Shaping a nanobody against a DUF4160 protein

Our target is a DUF4160 domain-containing protein from Burkholderiales, possibly just one domain of it: MKPKIAWVILNMPAVLPPFRAWRIVIYPNDHRPPHVHVLGVEEHARFELLCDLARVKLYSQKGFTLQQLRQLAAYLTRHIGQLCQQWENIHG

Our starting nanobody, numbered sequentially along its chain, is: QVQLQESGGGLVQPGGSLRLSCAASGSISNLFAIGWYRQVPGKERELVATIYRSGRTNFADSARGRFTISRGNAKNTVYLQMNNLKPEDTAVYYCWSLGGGYGSGSTWGQGTQVTVSS

Computed backbone of the complex, before any changes:
Amino acid sequence: MKPKIAWVILNMPAVLPPFRAWRIVIYPNDHRPPHVHVLGVEEHARFELLCDLARVKLYSQKGFTLQQLRQLAAYLTRHIGQLCQQWENIHG
Amino acid sequence: QVQLQESGGGLVQPGGSLRLSCAASGSISNLFAIGWYRQVPGKERELVATIYRSGRTNFADSARGRFTISRGNAKNTVYLQMNNLKPEDTAVYYCWSLGGGYGSGSTWGQGTQVTVSS
């Protein structure tokens, strides 16, 4: 495990329980539009939070399969209200 | 999750006004967002107006300047005042809410028909 990823996991606030081995985080220094990061050992994805539509939109990714991205989108969408509120708590 | 019930729809002539109400079965003060969508048959639901927990509001371009949104937290009700109505505003109007807690998602009302016709 690279130290940088381990440090991020330990020091960045997770906004949901991990989905499998992947952490869901909002960085305090990110800018609009609202989004979340999904972090694994070699994987990274950014999902935009479409809070007025109660959906997410994949913005970018590396290392995930299409099936994994569909599962992630479903998980994030199921919790979209919490994610939107946490984004506002951090950046609003 | 709260349950949402719309009222105030009806038939109105172009240039007229309607006020829609959305009564919630429980507290709306802790929702992330509550507001209004509309749907014309054969099209996707589209945002009309949202009021957020902070009091901030957002409007679709087609509604901005003609519609206002407000809430009465003590009455658990959200209002949409629609002025200068146009035939293009004809749709089913749905109240919509998005919770802010863990596992929260969106909730829809049953809808109320607004028809703008001469």
């Amino acid at each position: 495990m690279k130290p940088k990823i381990a440090w991020v996991i330990l020091n960045m606030p997770a906004v949901l329980p991990p989905f499998r081995a992947w952490r869901i985080v909002i960085y305090p220094n990110d800018h609009r539009p609202p989004h979340v990061h999904v972090l694994g050992v070699e994987e990274h994805a950014r999902f935009e939070l479409l809070c007025d539509l109660a959906r997410v939109k994949l913005y970018s990714q590396k290392g995930f399969t299409l099936q994994q991205l569909r599962q992630l989108a479903a998980y994030l969408t199921r919790h979209i209200g919490q994610l939107c509120q946490q984004w506002e708590n951090i950046h609003g | 999750q709260v349950q949402l019930q719309e009222s105030g729809g009806g038939l109105v002539q172009p240039g007229g006004s309607l006020r829609l109400s959305c009564a919630a079965s429980g507290s709306i003060s802790n929702l992330f967002a509550i507001g209004w969508y509309r749907q014309v048959p054969g099209k996707e639901r589209e945002l009309v107006a949202t009021i957020y927990r902070s009091g901030r509001t957002n409007f679709a371009d087609s509604a901005r300047g003609r519609f206002t949104i407000s809430r009465g937290n003590a009455k658990n009700t959200v209002y949409l005042q629609m002025n200068n109505l146009k035939p293009e505003d004809t749709a089913v109007y749905y109240c919509w809410s998005l919770g802010g807690g863990y596992g929260s998602g969106s909730t829809w009302g049953q809808g109320t028909q607004v028809t703008v016709s001469s």

Every structure and binding change here is a computer prediction, with none observed in the laboratory.

We begin with S104T, in the binder's CDR3, and this variant is predicted to engage the target less strongly than the starting design. S104 only grazes target R78, I80 and G81. Threonine adds a methyl group, but the model cannot place the variant reliably, so the cause is unclear.

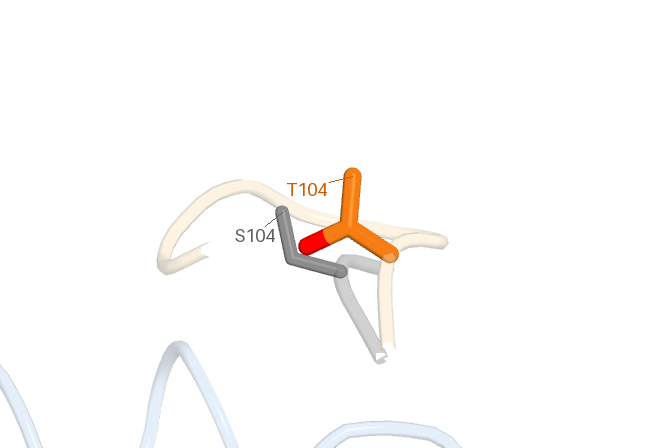
Binder swap S104T is overlaid on the earlier pose with no target residue near enough to draw; close-ups show old side chains gray, new ones orange and target residues blue. Here and below, any dashes link polar atoms that lie close in one sampled model; some don't hold up in repeat predictions, and the text doesn't count them.

The next step is F32N/L98Q/Y102V, and computed affinity declines relative to the start. Binder F32, in CDR1, rests against target C51, C84, Q85 and E88. In CDR3, L98 meets target G81, while Y102 covers L16, P17, H79 and Q82. No dependable pose emerges. Giving up so much nonpolar surface may hurt, though we cannot blame any one swap.

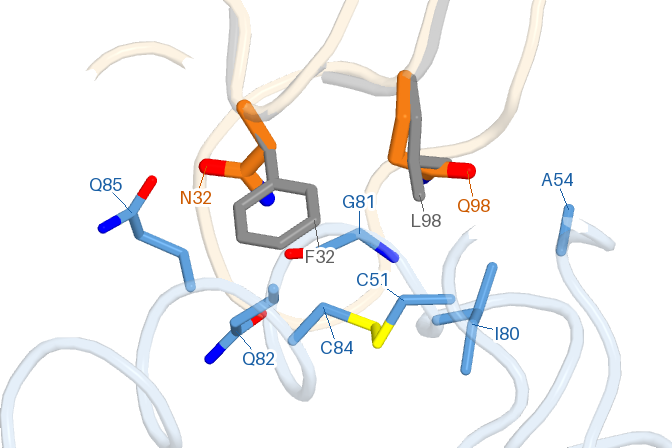
F32N/L98Q is overlaid on the earlier pose, near target C51, G81, C84 and Q85.

With F32I alone, predicted binding appears diminished. Isoleucine keeps the position hydrophobic but replaces a broad ring with a compact branch. The pose is uncertain, so hydrophobicity by itself seems insufficient in this setting.

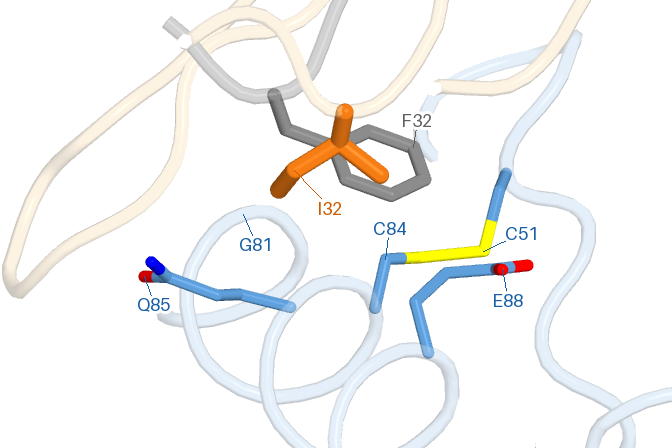
F32I is shown with target C51, C84, Q85 and E88.

The R56K variant, changed in CDR2, is expected to engage the target less strongly than the start. Binder R56 forms a salt bridge with target E88 while sitting near the positive target R32. Lysine keeps the charge but lacks arginine's broad hydrogen-bonding group, which may matter, although we have no reliable pose to check.

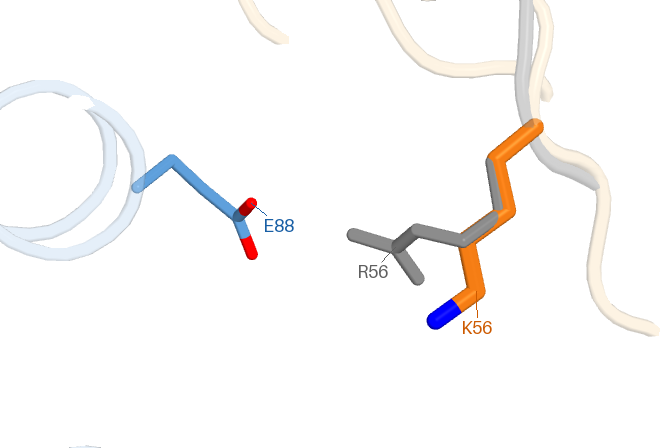
R56K is overlaid on the earlier pose beside target E88.

For W96F/Y102F/G103E, all in CDR3, affinity declines in silico. Binder W96 lies against target D52, and G103 brushes R78, H79 and Q82. The swaps shrink one ring, strip the hydroxyl from another and put a charge where there was no side chain. Their placement is unresolved, and any could be responsible.

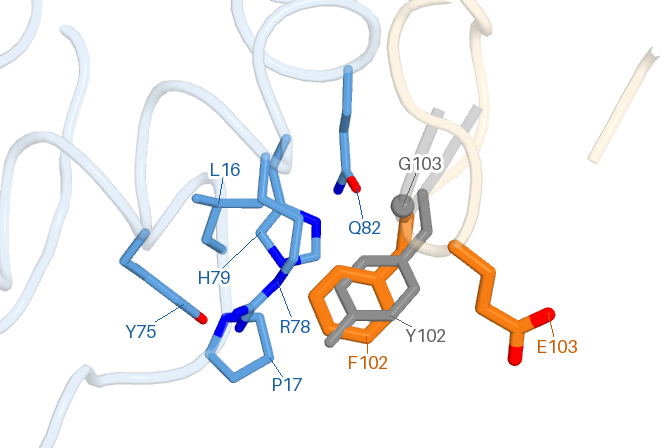
Y102F/G103E is shown with target L16, P17, R78, H79 and Q82.

In the presence of L98I, modelled binding appears diminished, and the pose is uncertain. Leucine and isoleucine are the same size but branch differently, so the fit against target G81 probably depends on shape.

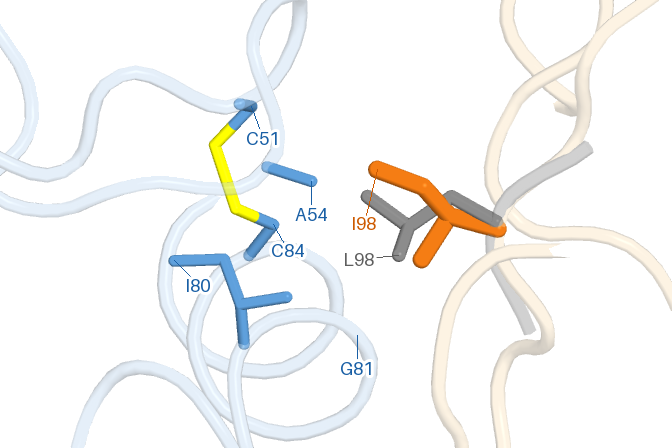
L98I is shown with target C51, G81 and C84.

The F32Y variant is predicted to engage the target about as strongly as the start, which remains the current lead. Tyrosine keeps the packing on target C51, C84 and Q85 but not E88, and binder R56 no longer sits near target R32. Keeping the ring seems to preserve the fit, with no net benefit from the hydroxyl.

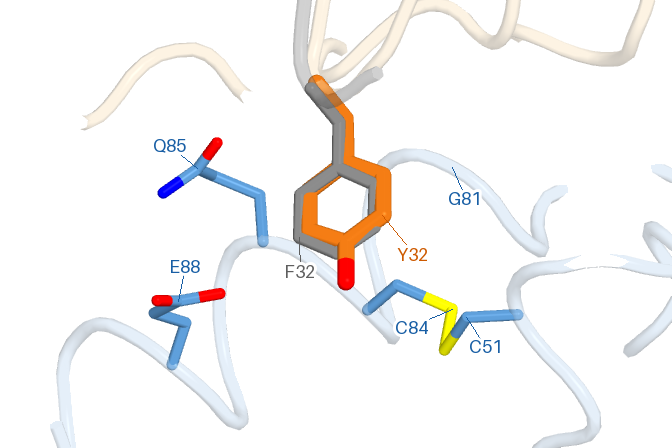
F32Y is shown with target C51, C84, Q85 and E88.

Next comes F32L/G99S/G105H, whose computed affinity falls below the current lead's. Binder G99 skims target G81 and Q82, and G105 has no lasting contact. Losing the ring or the glycines' flexibility could be costly, but without a trustworthy pose we cannot say.

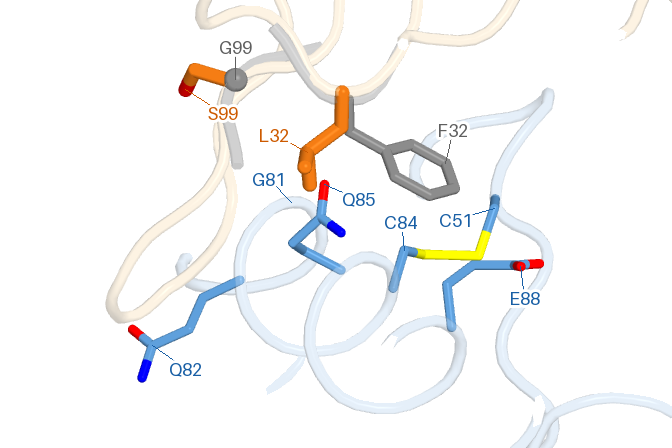
F32L/G99S is overlaid on the earlier pose, near target C51, G81, Q82 and Q85.

With S106E, in CDR3, predicted binding appears enhanced, and this becomes the current lead. Serine hardly reaches A54, on a target strand, whereas glutamate packs against it. No salt bridge appears, so the longer side chain may help through reach. Binder F32 meanwhile loses contact with target E88.

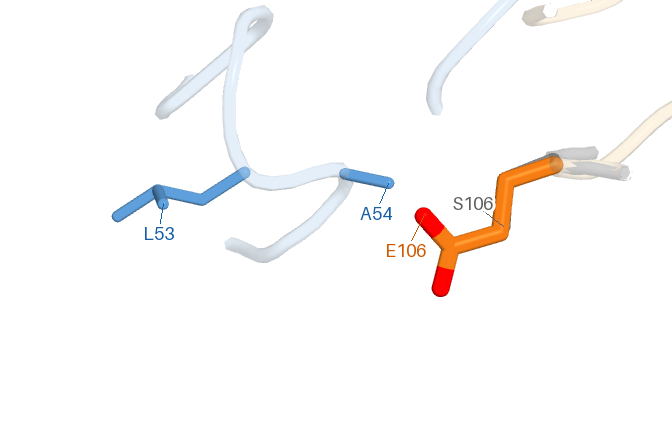
S106E is shown with target L53 and A54.

On this background, the S104T variant is expected to engage the target about as strongly as the current lead, and we leave it behind. Serine's light contacts with target R78 through G81 narrow to R78 alone, while binder F32 regains target E88. Notice that the same swap fares differently in a different setting.

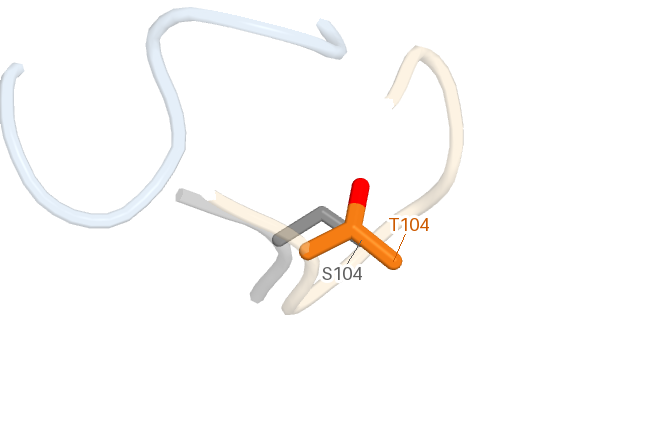
S104T is shown with no target residue close enough to draw.

For F32V/L98K/G103S, affinity declines sharply in silico, and no reliable pose remains. The swaps shrink binder F32, put a charge where L98 meets target G81, and alter G103, whose backbone now hydrogen-bonds to target H79 in the current lead. Each is a plausible liability.

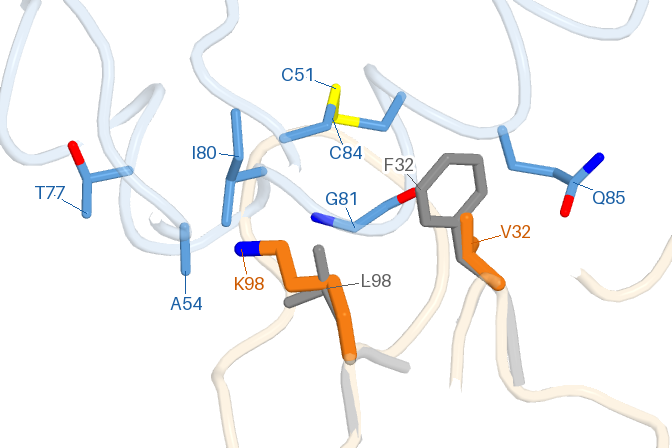
F32V/L98K is overlaid on the earlier pose, near target C51, G81, C84 and Q85.

In the presence of F32E, modelled binding appears greatly diminished. The ring that covers target C51, C84 and Q85 becomes a carboxylate. The pose is uncertain, but a negative charge probably suits neither the cysteines nor the nearby target E88.

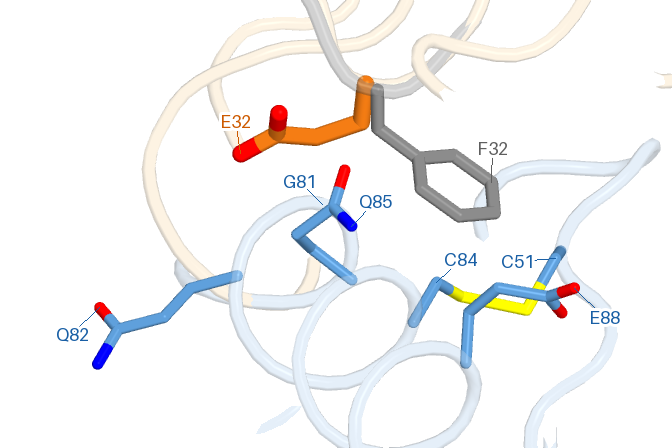
F32E is overlaid on the earlier pose, near target C51, C84, Q85 and E88.

The R53K variant, changed in CDR2, is predicted to engage the target about as strongly as the current lead, which stays. Both side chains only brush target Q85, which may explain the indifference. Binder F32 again picks up target E88 without a clear gain.

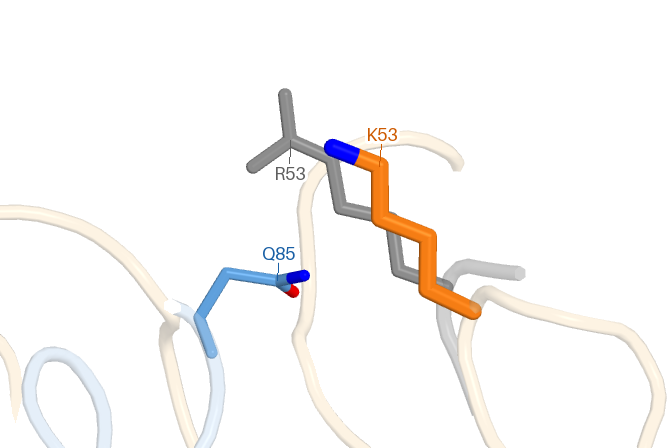
R53K is shown beside target Q85.

With A33I, in CDR1, computed affinity improves greatly, and we carry the swap forward. Alanine has no lasting contact, while isoleucine packs on target C51, apparently filling unused space. The surroundings adjust too. Binder L47 meets target L53, T50 hydrogen-bonds to target D52, and the N30 backbone bonds to target Q85. Binder F32 gives up C51, and Y102 leaves target P17 and H79. The gain may therefore reflect a broader reseating.

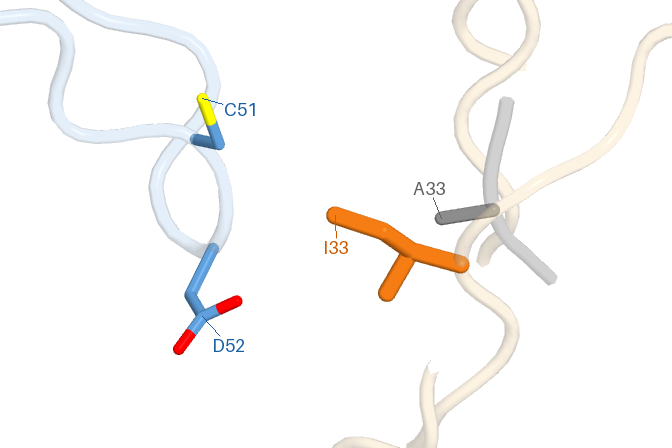
A33I is shown with target C51 and D52.

In the presence of I33L/I34V/E106S, predicted binding appears greatly diminished. Leucine still reaches target C51, and binder position 34 has no steady contact either way, but serine loses target A54. The binder's N30 bond and its L47 and L98 contacts with target L53 and C51 also go, despite new contacts from binder R53 to Q85 and Y102 to Q82. Undoing S106E probably contributes, though its share is unknown.

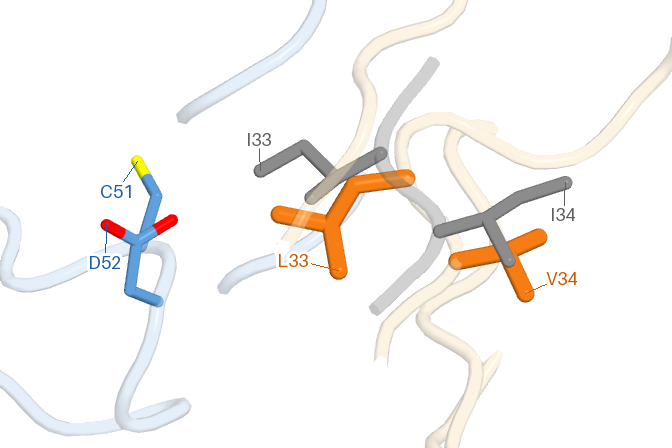
I33L/I34V is shown with target C51 and D52.

The F32I/Y52R/S104T variant is expected to engage the target more strongly than the current lead, and takes its place. In CDR2, Y52 hydrogen-bonds to target D52 and packs on D52 and E88; arginine instead forms a salt bridge with D52, a natural match for that acid. Binder I32 keeps target C84 and Q85, trading G81 for E88. T104 retains serine's backbone bonds to target R78 and G81 and adds packing on R78. Perhaps I33 covering C51 makes the ring at 32 dispensable, but no swap here is tested alone on this background.

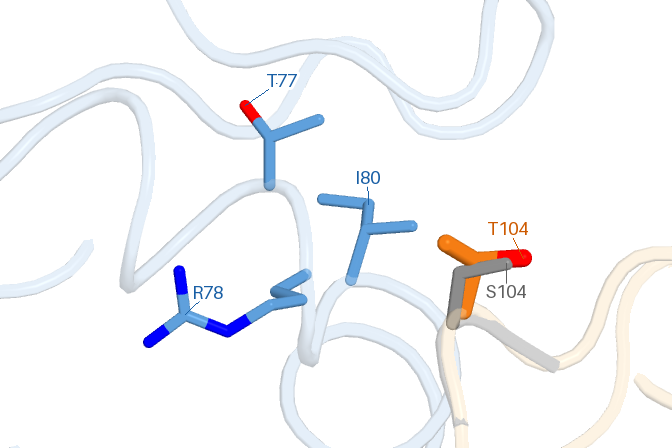
S104T is shown with target T77, R78 and I80.

For R52H/R56V/G99P, affinity declines steeply in silico. Histidine replaces the salt bridge with hydrogen bonds to target D52 and E88. Valine removes the like charge near target R32 but makes no steady contact, and proline only grazes target G81. Binder T104 loses its backbone bond and packing with target R78, although the G101 backbone gains a bond to Q85. A lost charge pair and a stiffened CDR3 could both contribute.

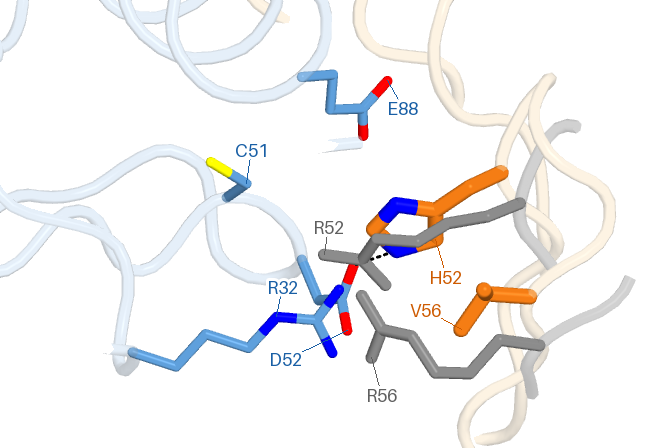
R52H/R56V is shown with target R32, C51, D52 and E88.

The best design overall carries F32I/A33I/Y52R/S104T/S106E, with a confidently modelled interface and predicted binding far better than the start's: QVQLQESGGGLVQPGGSLRLSCAASGSISNLIIIGWYRQVPGKERELVATIRRSGRTNFADSARGRFTISRGNAKNTVYLQMNNLKPEDTAVYYCWSLGGGYGTGETWGQGTQVTVSS

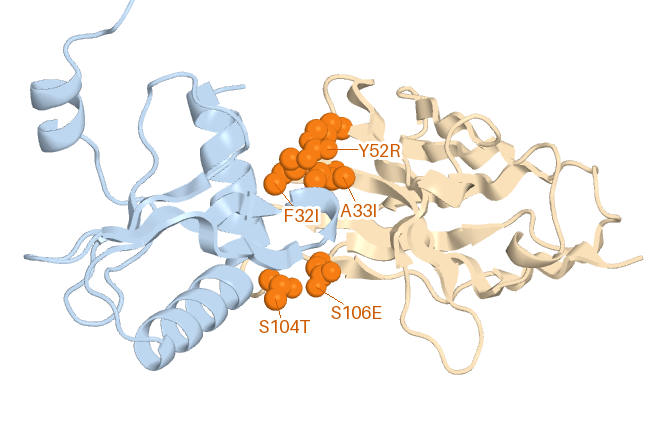
The final complex shows the target in pale blue, the binder in pale orange and the side chains changed from the start as orange spheres.

So what does this target want? The predictions favor nonpolar cover over its helical patch at C51, G81, C84 and Q85, supplied by binder I33, L98 and I32. Isoleucine at 33 has the clearest support. Position 32 tolerates phenylalanine or tyrosine early on, and isoleucine only alongside later swaps.

Around target D52, they favor polar partners: a salt bridge from binder R52 and hydrogen bonds from T50, N58 and Y37, the last to the backbone. Binder W96 packs alongside, and framework L47 covers target L53. In CDR3, they favor glutamate's reach from 106 to target A54, and backbone bonds from 104 to target R78 and G81.

They argue against an acid at binder position 32, isoleucine at 98 and lysine at 56, at least where tested. Replacing CDR3 glycines also looks risky, although those swaps only ever come in combination with others.